# Mutating a minibinder against a DUF1934 protein

The target was a DUF1934 domain-containing protein from Prevotellaceae: MIYPVFLKTILRTTNTEGEHDEIRYEGRAMAALRENGTWSVRYTDAENHGQTAIQGADLWVSVSRDGDTKSRLLFRVGDLLESIYKTPQGEFAMSTQTTFLHQEVTEAQAEVQVHYELYLSGSLVTTNELTLTWSPLPTK

The starting design was an 86-residue minibinder: MIKIGKFKLLEDGDNYIAAAHVKGSGPFKLVYRKLSPNTIEYEADVKGKKQRNRIELPPDVNPDDYEFYPHKFENLLIVLIKRKPR

Folding the sequences together gives this model.
């Protein structure tokens, strides 16, 4: 089942010097929820001239970007998972060490939380808390 | 308006990666110039307002041997610092 939703995201980051930052996004997206519990939410990323897709199942979440740059971050508790970040000028390794994952996804409302450390080429860069919520678009 | 934090320098073989927090959205342009033997000053131009700060390479590394490629990734600005071909 595929349906339009209003998506909100909050990414809270802490760098290795202890500085905190928060980035928020909200907007329209397309959600899918399958009978086996696999879900996705997709939206246009105009700055990257492409799409962002966030997907998950019981034990994992992924965030994929496909546009001017390409990446896919994978999240599974207890795992350090590596992926390649691709740019027109080169690529480098990104890794995520996931420490917490919560998913409560229904057709009426969804909340996903991921806590992870981000590594670039083997070096810790940030500790992160990602929260996503979405619900069917309200009728007016 | 875009605000760029302090860069953390990472080694990547013969190359470097510099990463900083970035706040806000919208277009910006980065210009780099050598400030001292191992230091590059960057200047971000955001609709006529300028921000300056520094990327410090290791003491024995000459920035003139490298090219700088900035990429925004979520709330990070990631600069690929790639060694020029000989």
């Amino acid at each position: 089942m595929i349906y339009p939703v209003f998506l909100k995201t909050i990414l809270r980051t802490t760098n290795t010097e202890g500085e905190h930052d928060e980035i928020r996004y909200e907007g329209r997206a397309m959600a899918a929820l399958r009978e086996n519990g696999t879900w996705s939410v997709r939206y246009t990323d105009a700055e990257n001239h492409g799409q962002t897709a966030i997907q998950g199942a019981d034990l994992w979440v992924s965030v994929s970007r496909d546009g001017d740059t390409k990446s896919r971050l994978l999240f599974r508790v207890g795992d350090l998972l590596e992926s390649i970040y691709k740019t027109p000028q080169g690529e480098f390794a990104m890794s995520t060490q996931t420490t917490f994952l919560h998913q409560e996804v229904t057709e009426a409302q969804a909340e996903v939380q991921v806590h992870y450390e981000l590594y670039l080429s083997g070096s810790l860069v940030t500790t992160n808390e990602l929260t996503l919520t979405w619900s069917p678009l309200p009728t007016k | 308006m875009i605000k760029i934090g302090k860069f953390k320098l990472l080694e990547d073989g013969d190359n470097y990666i510099a990463a900083a927090h970035v706040k806000g959205s919208g277009p910006f342009k980065l210009v780099y110039r050598k400030l001292s033997p191992n230091t590059i000053e960057y200047e971000a131009d955001v609709k006529g307002k300028k921000q300056r700060n520094r990327i410090e390479l290791p003491p024995d590394v000459n920035p003139d041997d490298y090219e700088f490629y900035p990429h925004k990734f979520e709330n990070l600005l990631i600069v690929l610092i790639k060694r020029k071909p000989r």

The site lay mostly on target strands. It included a hydrophobic patch (Y85, F92, M94, L120), a more polar stretch (T13, N15, E19, D21) and the charged R65. All structures and binding effects were computed, not measured. Below, residues belong to the binder unless assigned to the target.

1. The predicted binding call for I17->V + H21->F was a gain. On strand 2, H21 had rested against target N15 and D21, while phenylalanine also reached target T13, E19, H20 and T126. The smaller V17 lost its packing on target F92, so the ring's broader coverage was the likelier benefit. Both mutations were carried forward.

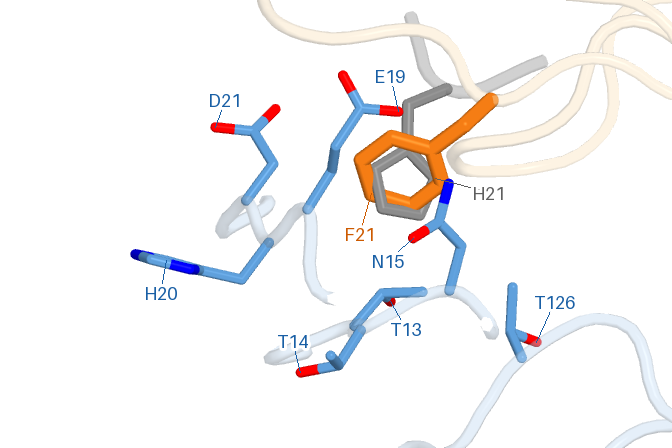
H21->F is shown with the old side chain gray, the new one orange, and target residues including T13, N15 and D21 blue. Throughout, dashed lines are the polar contacts of just the one model drawn; only those that persist from model to model count as bonds in the text.

2. L10->S + N75->Q was predicted to make the binder stick far less tightly than the best design so far. On strand 1, serine gave up leucine's packing against target L120 and S123. In the loop, Q75 preserved asparagine's hydrogen bonds to target T13 and D21, which pointed to the missing leucine as the main cost. Neither mutation was kept.

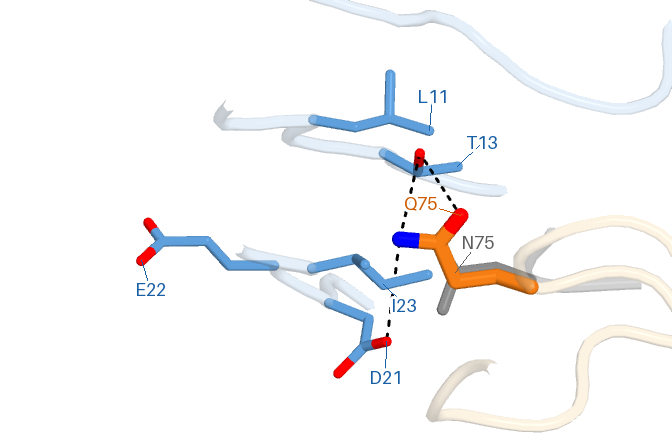
N75->Q is shown beside target T13, D21 and I23.

3. Following E11->D + F73->I, the binder was expected to bind about as strongly as before. On strand 6, F73 had contacted target Y85, M94 and L118. Isoleucine met target Y85 and F92, perhaps an adequate hydrophobic substitute. Either acid at position 11 only grazed target S121. The pair was not adopted.

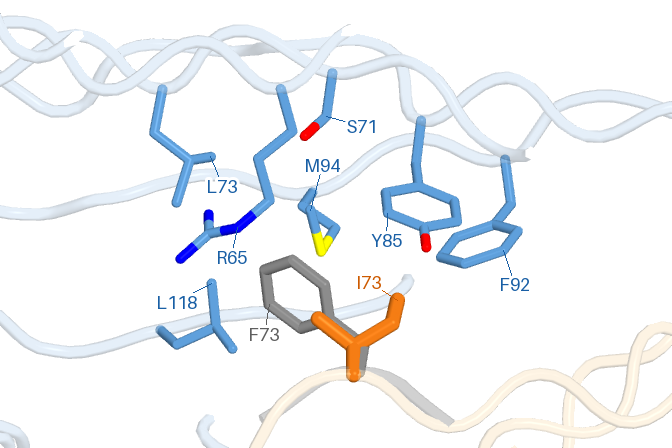
F73->I is shown among target Y85, F92, M94 and L118.

4. Relative to the best design so far, Y69->L + L76->R was predicted to bind far worse. Y69 on strand 6 had leaned on target Q89, and L76 on strand 7 on target T126. The mutant could not be placed reliably, so no new contacts explained the loss. It was discarded.

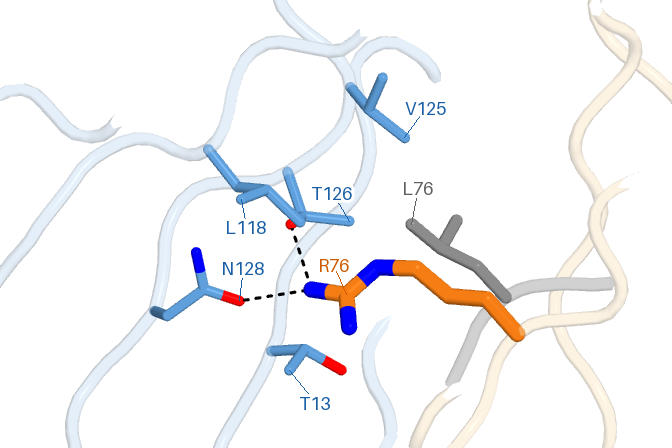
L76->R is shown near target L118, V125 and T126.

5. For E11->K + F73->V, the computed call was a loss. Valine retained target Y85 but missed target M94 and L118, suggesting that it was too small for the patch. K11 still only brushed target S121, although its reversed charge could also have mattered. Both were dropped.

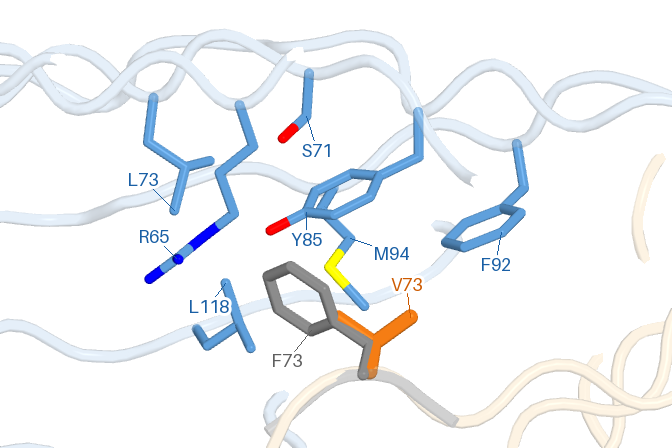
F73->V is shown with target Y85, M94 and L118.

6. Put simply, F21->Y + F73->Q loosened predicted binding. Tyrosine added hydrogen bonds to the backbone of target T13 and D21 but packed less broadly. Glutamine left the hydrophobic patch and only skimmed target L11, I23 and R65. Lost packing at either position may have been responsible, and neither mutation was retained.

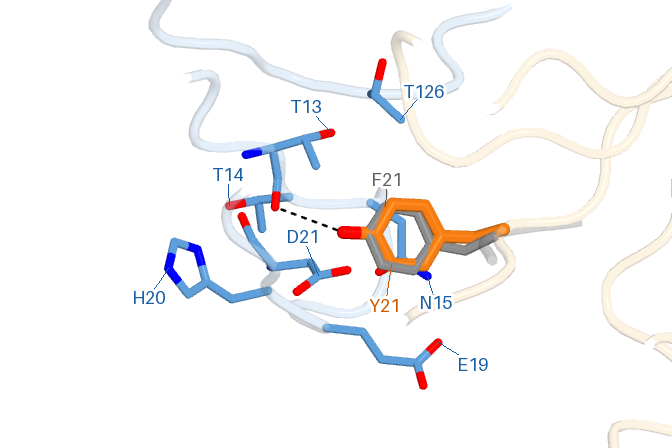
F21->Y is shown alongside target T13, N15 and D21.

7. Following L10->E + E74->R, modelled binding was weaker. E10 lost leucine's hold on target L120 and S123. In the loop, R74 still touched target L11, but the salt bridge to target R65 disappeared, as expected when an acid becomes a base. Either loss could have contributed, and the pair was set aside.

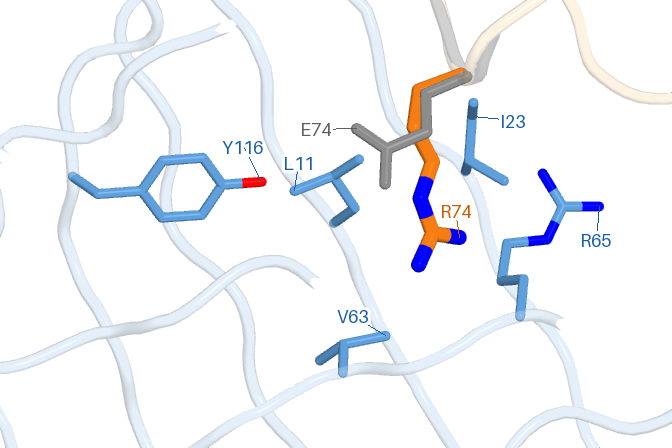
E74->R is shown near target L11 and R65.

8. Against the best design so far, F21->Q + F73->N was expected to bind far worse. Q21 formed hydrogen bonds with target T13 and N15 but packed only on the latter, and N73 retained only target Y85. The new bonds apparently could not make up for losing both aromatic rings. Both phenylalanines stayed.

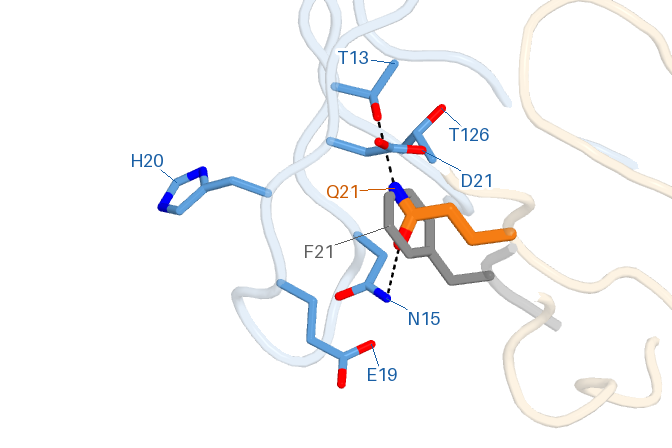
F21->Q is shown with target T13, N15 and D21.

9. The predicted call for L57->F + I78->L was a gain. On strand 7, I78 had contacted target F92 and L120, whereas leucine lay against target Y85 and F92, perhaps fitting those rings better. Elsewhere, H71 reached target T69 and K72 formed a salt bridge with target E47. Loop position 57 made no lasting target contact before or after, though an indirect effect remained possible. Both mutations were carried forward.

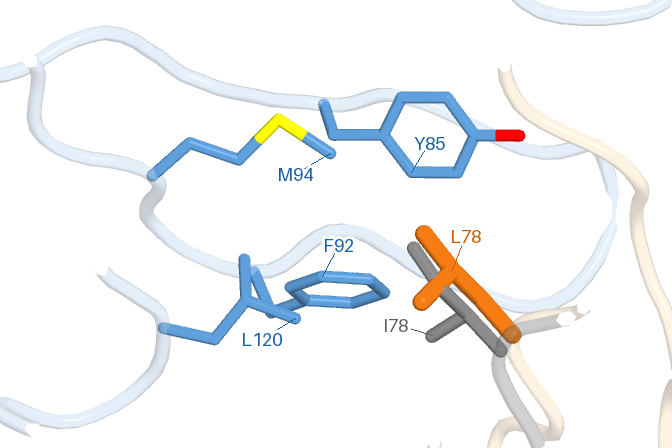
I78->L is shown among target Y85, F92, M94 and L120.

10. Put simply, K23->M + K82->R left predicted binding about where it was. In the loop, methionine rested on target D21 as lysine had. On strand 7, arginine preserved the hydrogen bond to the backbone of target Q89 and added packing there. The replacements seemed to do much the same jobs, and neither was adopted.

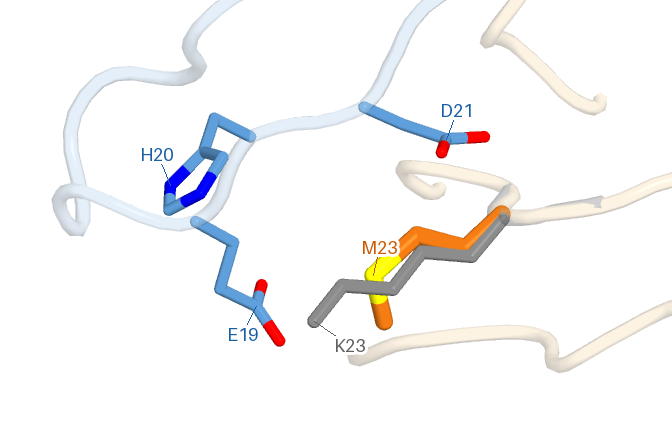
K23->M is shown beside target E19, H20 and D21.

11. After F21->T + N75->Y, the binder was predicted to bind more weakly. Threonine scarcely reached the surface that phenylalanine had covered. Y75 packed more widely than asparagine but traded hydrogen bonds with target T13 and D21 for ones with target T126 and N128. G24 also lost its backbone bond to target D21. A looser hold on the polar stretch was a plausible cause, and both were dropped.

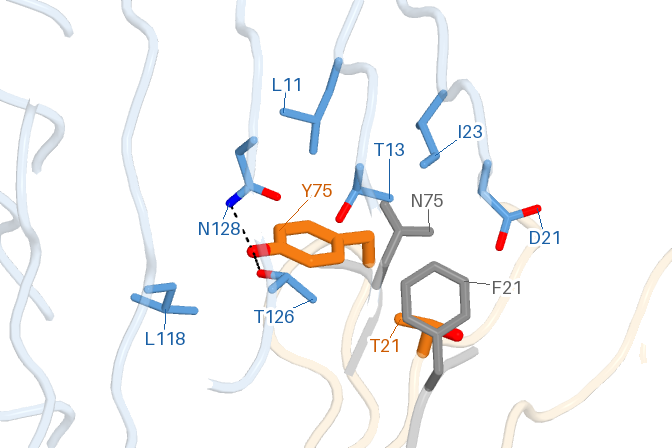
N75->Y + F21->T is shown with target T13, D21, T126 and N128.

12. Compared with the best design so far, Y69->F + E74->Y was expected to bind about equally well. F69 still leaned on target Q89, suggesting that the hydroxyl was dispensable. Y74 gave up the salt bridge but lay against target L11, I23 and R65, so packing may have replaced charge attraction. Neither was kept.

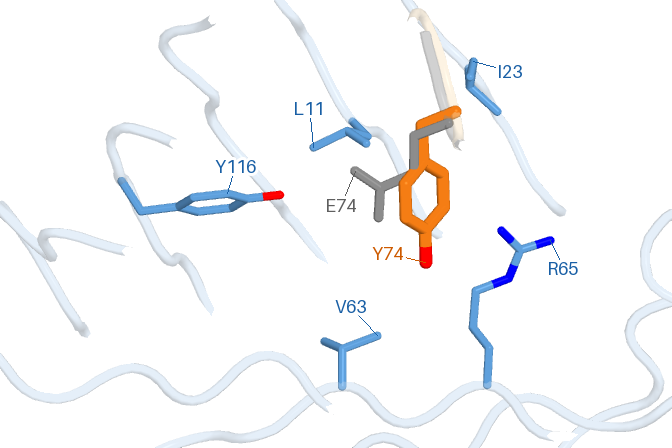
E74->Y is shown near target L11, I23 and R65.

13. The computed call for H71->V + E74->P was a large loss. On strand 6, H71 had contacted target T69, Y85 and T87 and hydrogen-bonded to target Q89. Valine kept only target T87. Proline lost the salt bridge to target R65 without compensating packing, and may also have strained the loop. The pair was discarded.

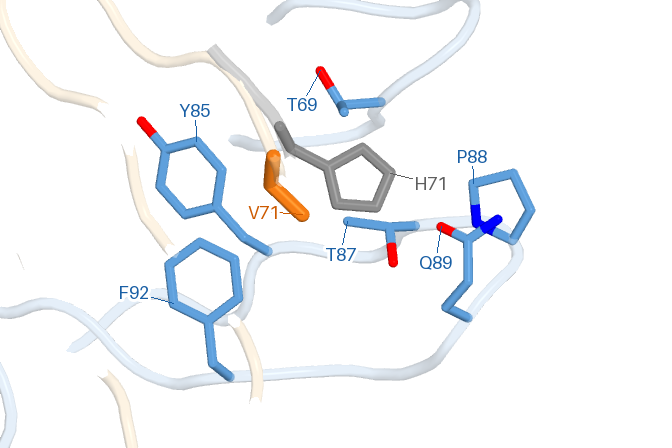
H71->V is shown among target T69, Y85, T87 and Q89.

14. F21->Y + L78->I was predicted to make the binder stick less tightly. Tyrosine again bonded to the backbone of target T13 and D21 but stopped packing on the latter. Restoring I78 exchanged target Y85 for target L120, and K72 lost its salt bridge to target E47. This was consistent with a preference for L78, though tyrosine may have shared the cost. Neither was retained.

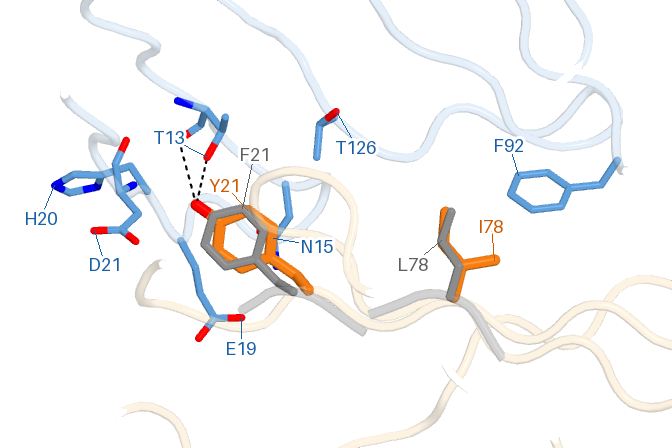
F21->Y + L78->I is shown with target T13, D21 and F92.

15. Following F21->W + L76->I, computed binding was weaker. Tryptophan gained target T14 but lost target E19, while I76 added target V125 to the existing contact with target T126. K72 lost its salt bridge, but K3 formed one with target E19. These exchanges did not clearly explain the result. Both mutations were dropped.

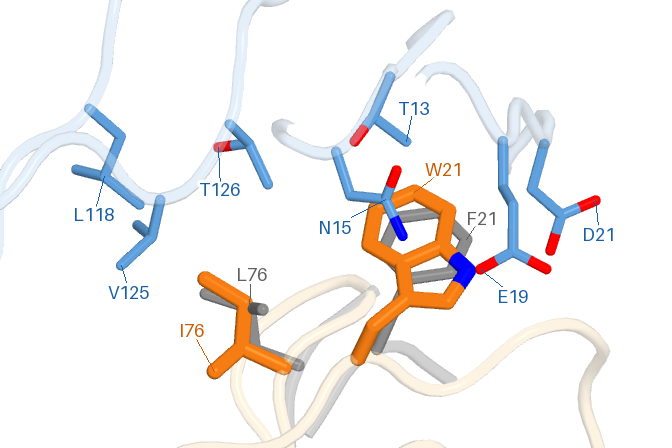
F21->W + L76->I is shown beside target N15, D21, V125 and T126.

16. Relative to the best design so far, E11->Q + K23->F was predicted to bind worse. Position 11 lost a backbone hydrogen bond to target S121. F23 kept target D21 and added target E19, but an oily ring may have suited these acids less well than flexible lysine or methionine. The pair was set aside.

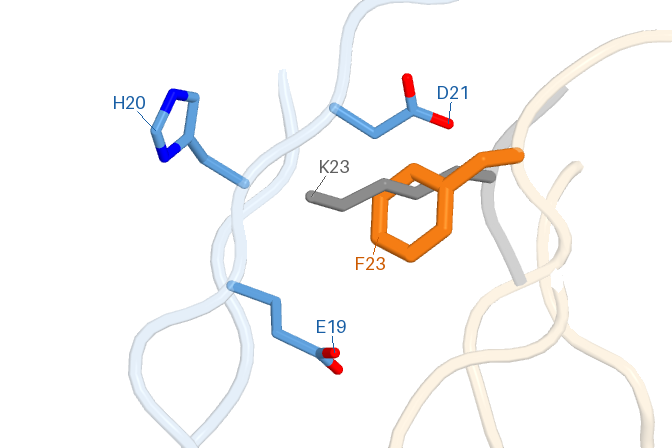
K23->F is shown near target E19, H20 and D21.

17. For L10->Q + L80->I, the predicted call was a loss. On strand 7, I80 kept target Q89 and G90 and added target T87 and F92. Q10 lost target L120, as the other polar replacements had, making it the likelier cause, although K72 and L76 also lost contacts. Neither mutation was kept.

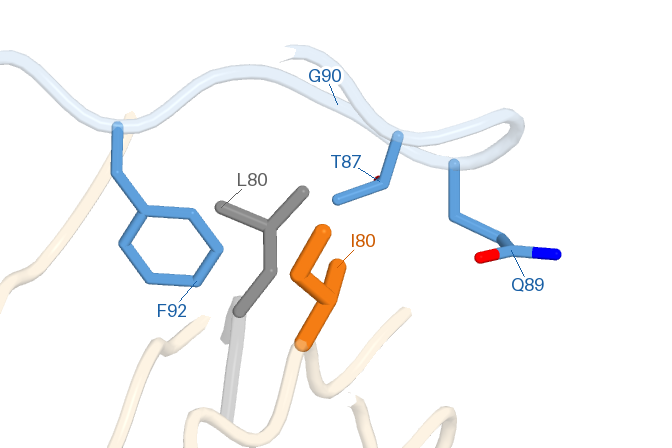
L80->I is shown with target T87, Q89, G90 and F92.

The best design overall came from trial 9, carried I17->V + H21->F + L57->F + I78->L, and was predicted to bind far better than the start: MIKIGKFKLLEDGDNYVAAAFVKGSGPFKLVYRKLSPNTIEYEADVKGKKQRNRIEFPPDVNPDDYEFYPHKFENLLLVLIKRKPR

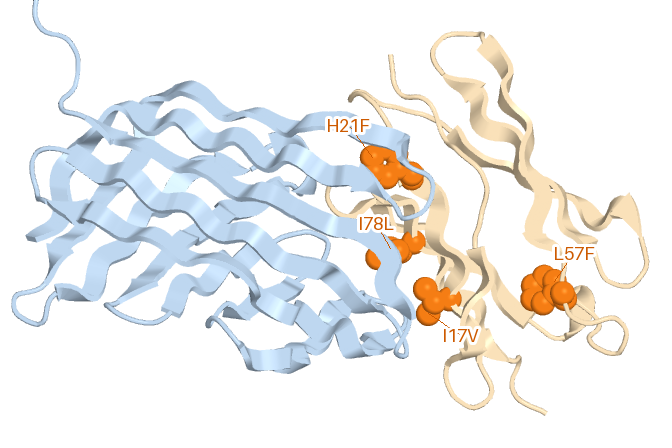
The final complex is shown with the target pale blue, the binder pale orange, and side chains that differ from the start as orange spheres.

Because mutations came in pairs, the preference at each position was an inference. The predictions favored phenylalanine at binder position 21, spread across the target's polar stretch. For the hydrophobic patch, they favored L10 on target L120, L78 against target Y85 and F92, and a sizeable nonpolar residue at 73, either phenylalanine or isoleucine. Around these, they favored keeping the hydrogen bonds of H71 and N75, leucine at 76, and a residue at 74 that engaged target R65 through charge or packing.

The changes to avoid were those seen in designs with weaker predicted binding: polar residues at 10, small or polar ones at 73, arginine or proline at 74, and replacements for F21, even other aromatics. Extra hydrogen bonds brought no predicted gain in designs that also gave up this packing.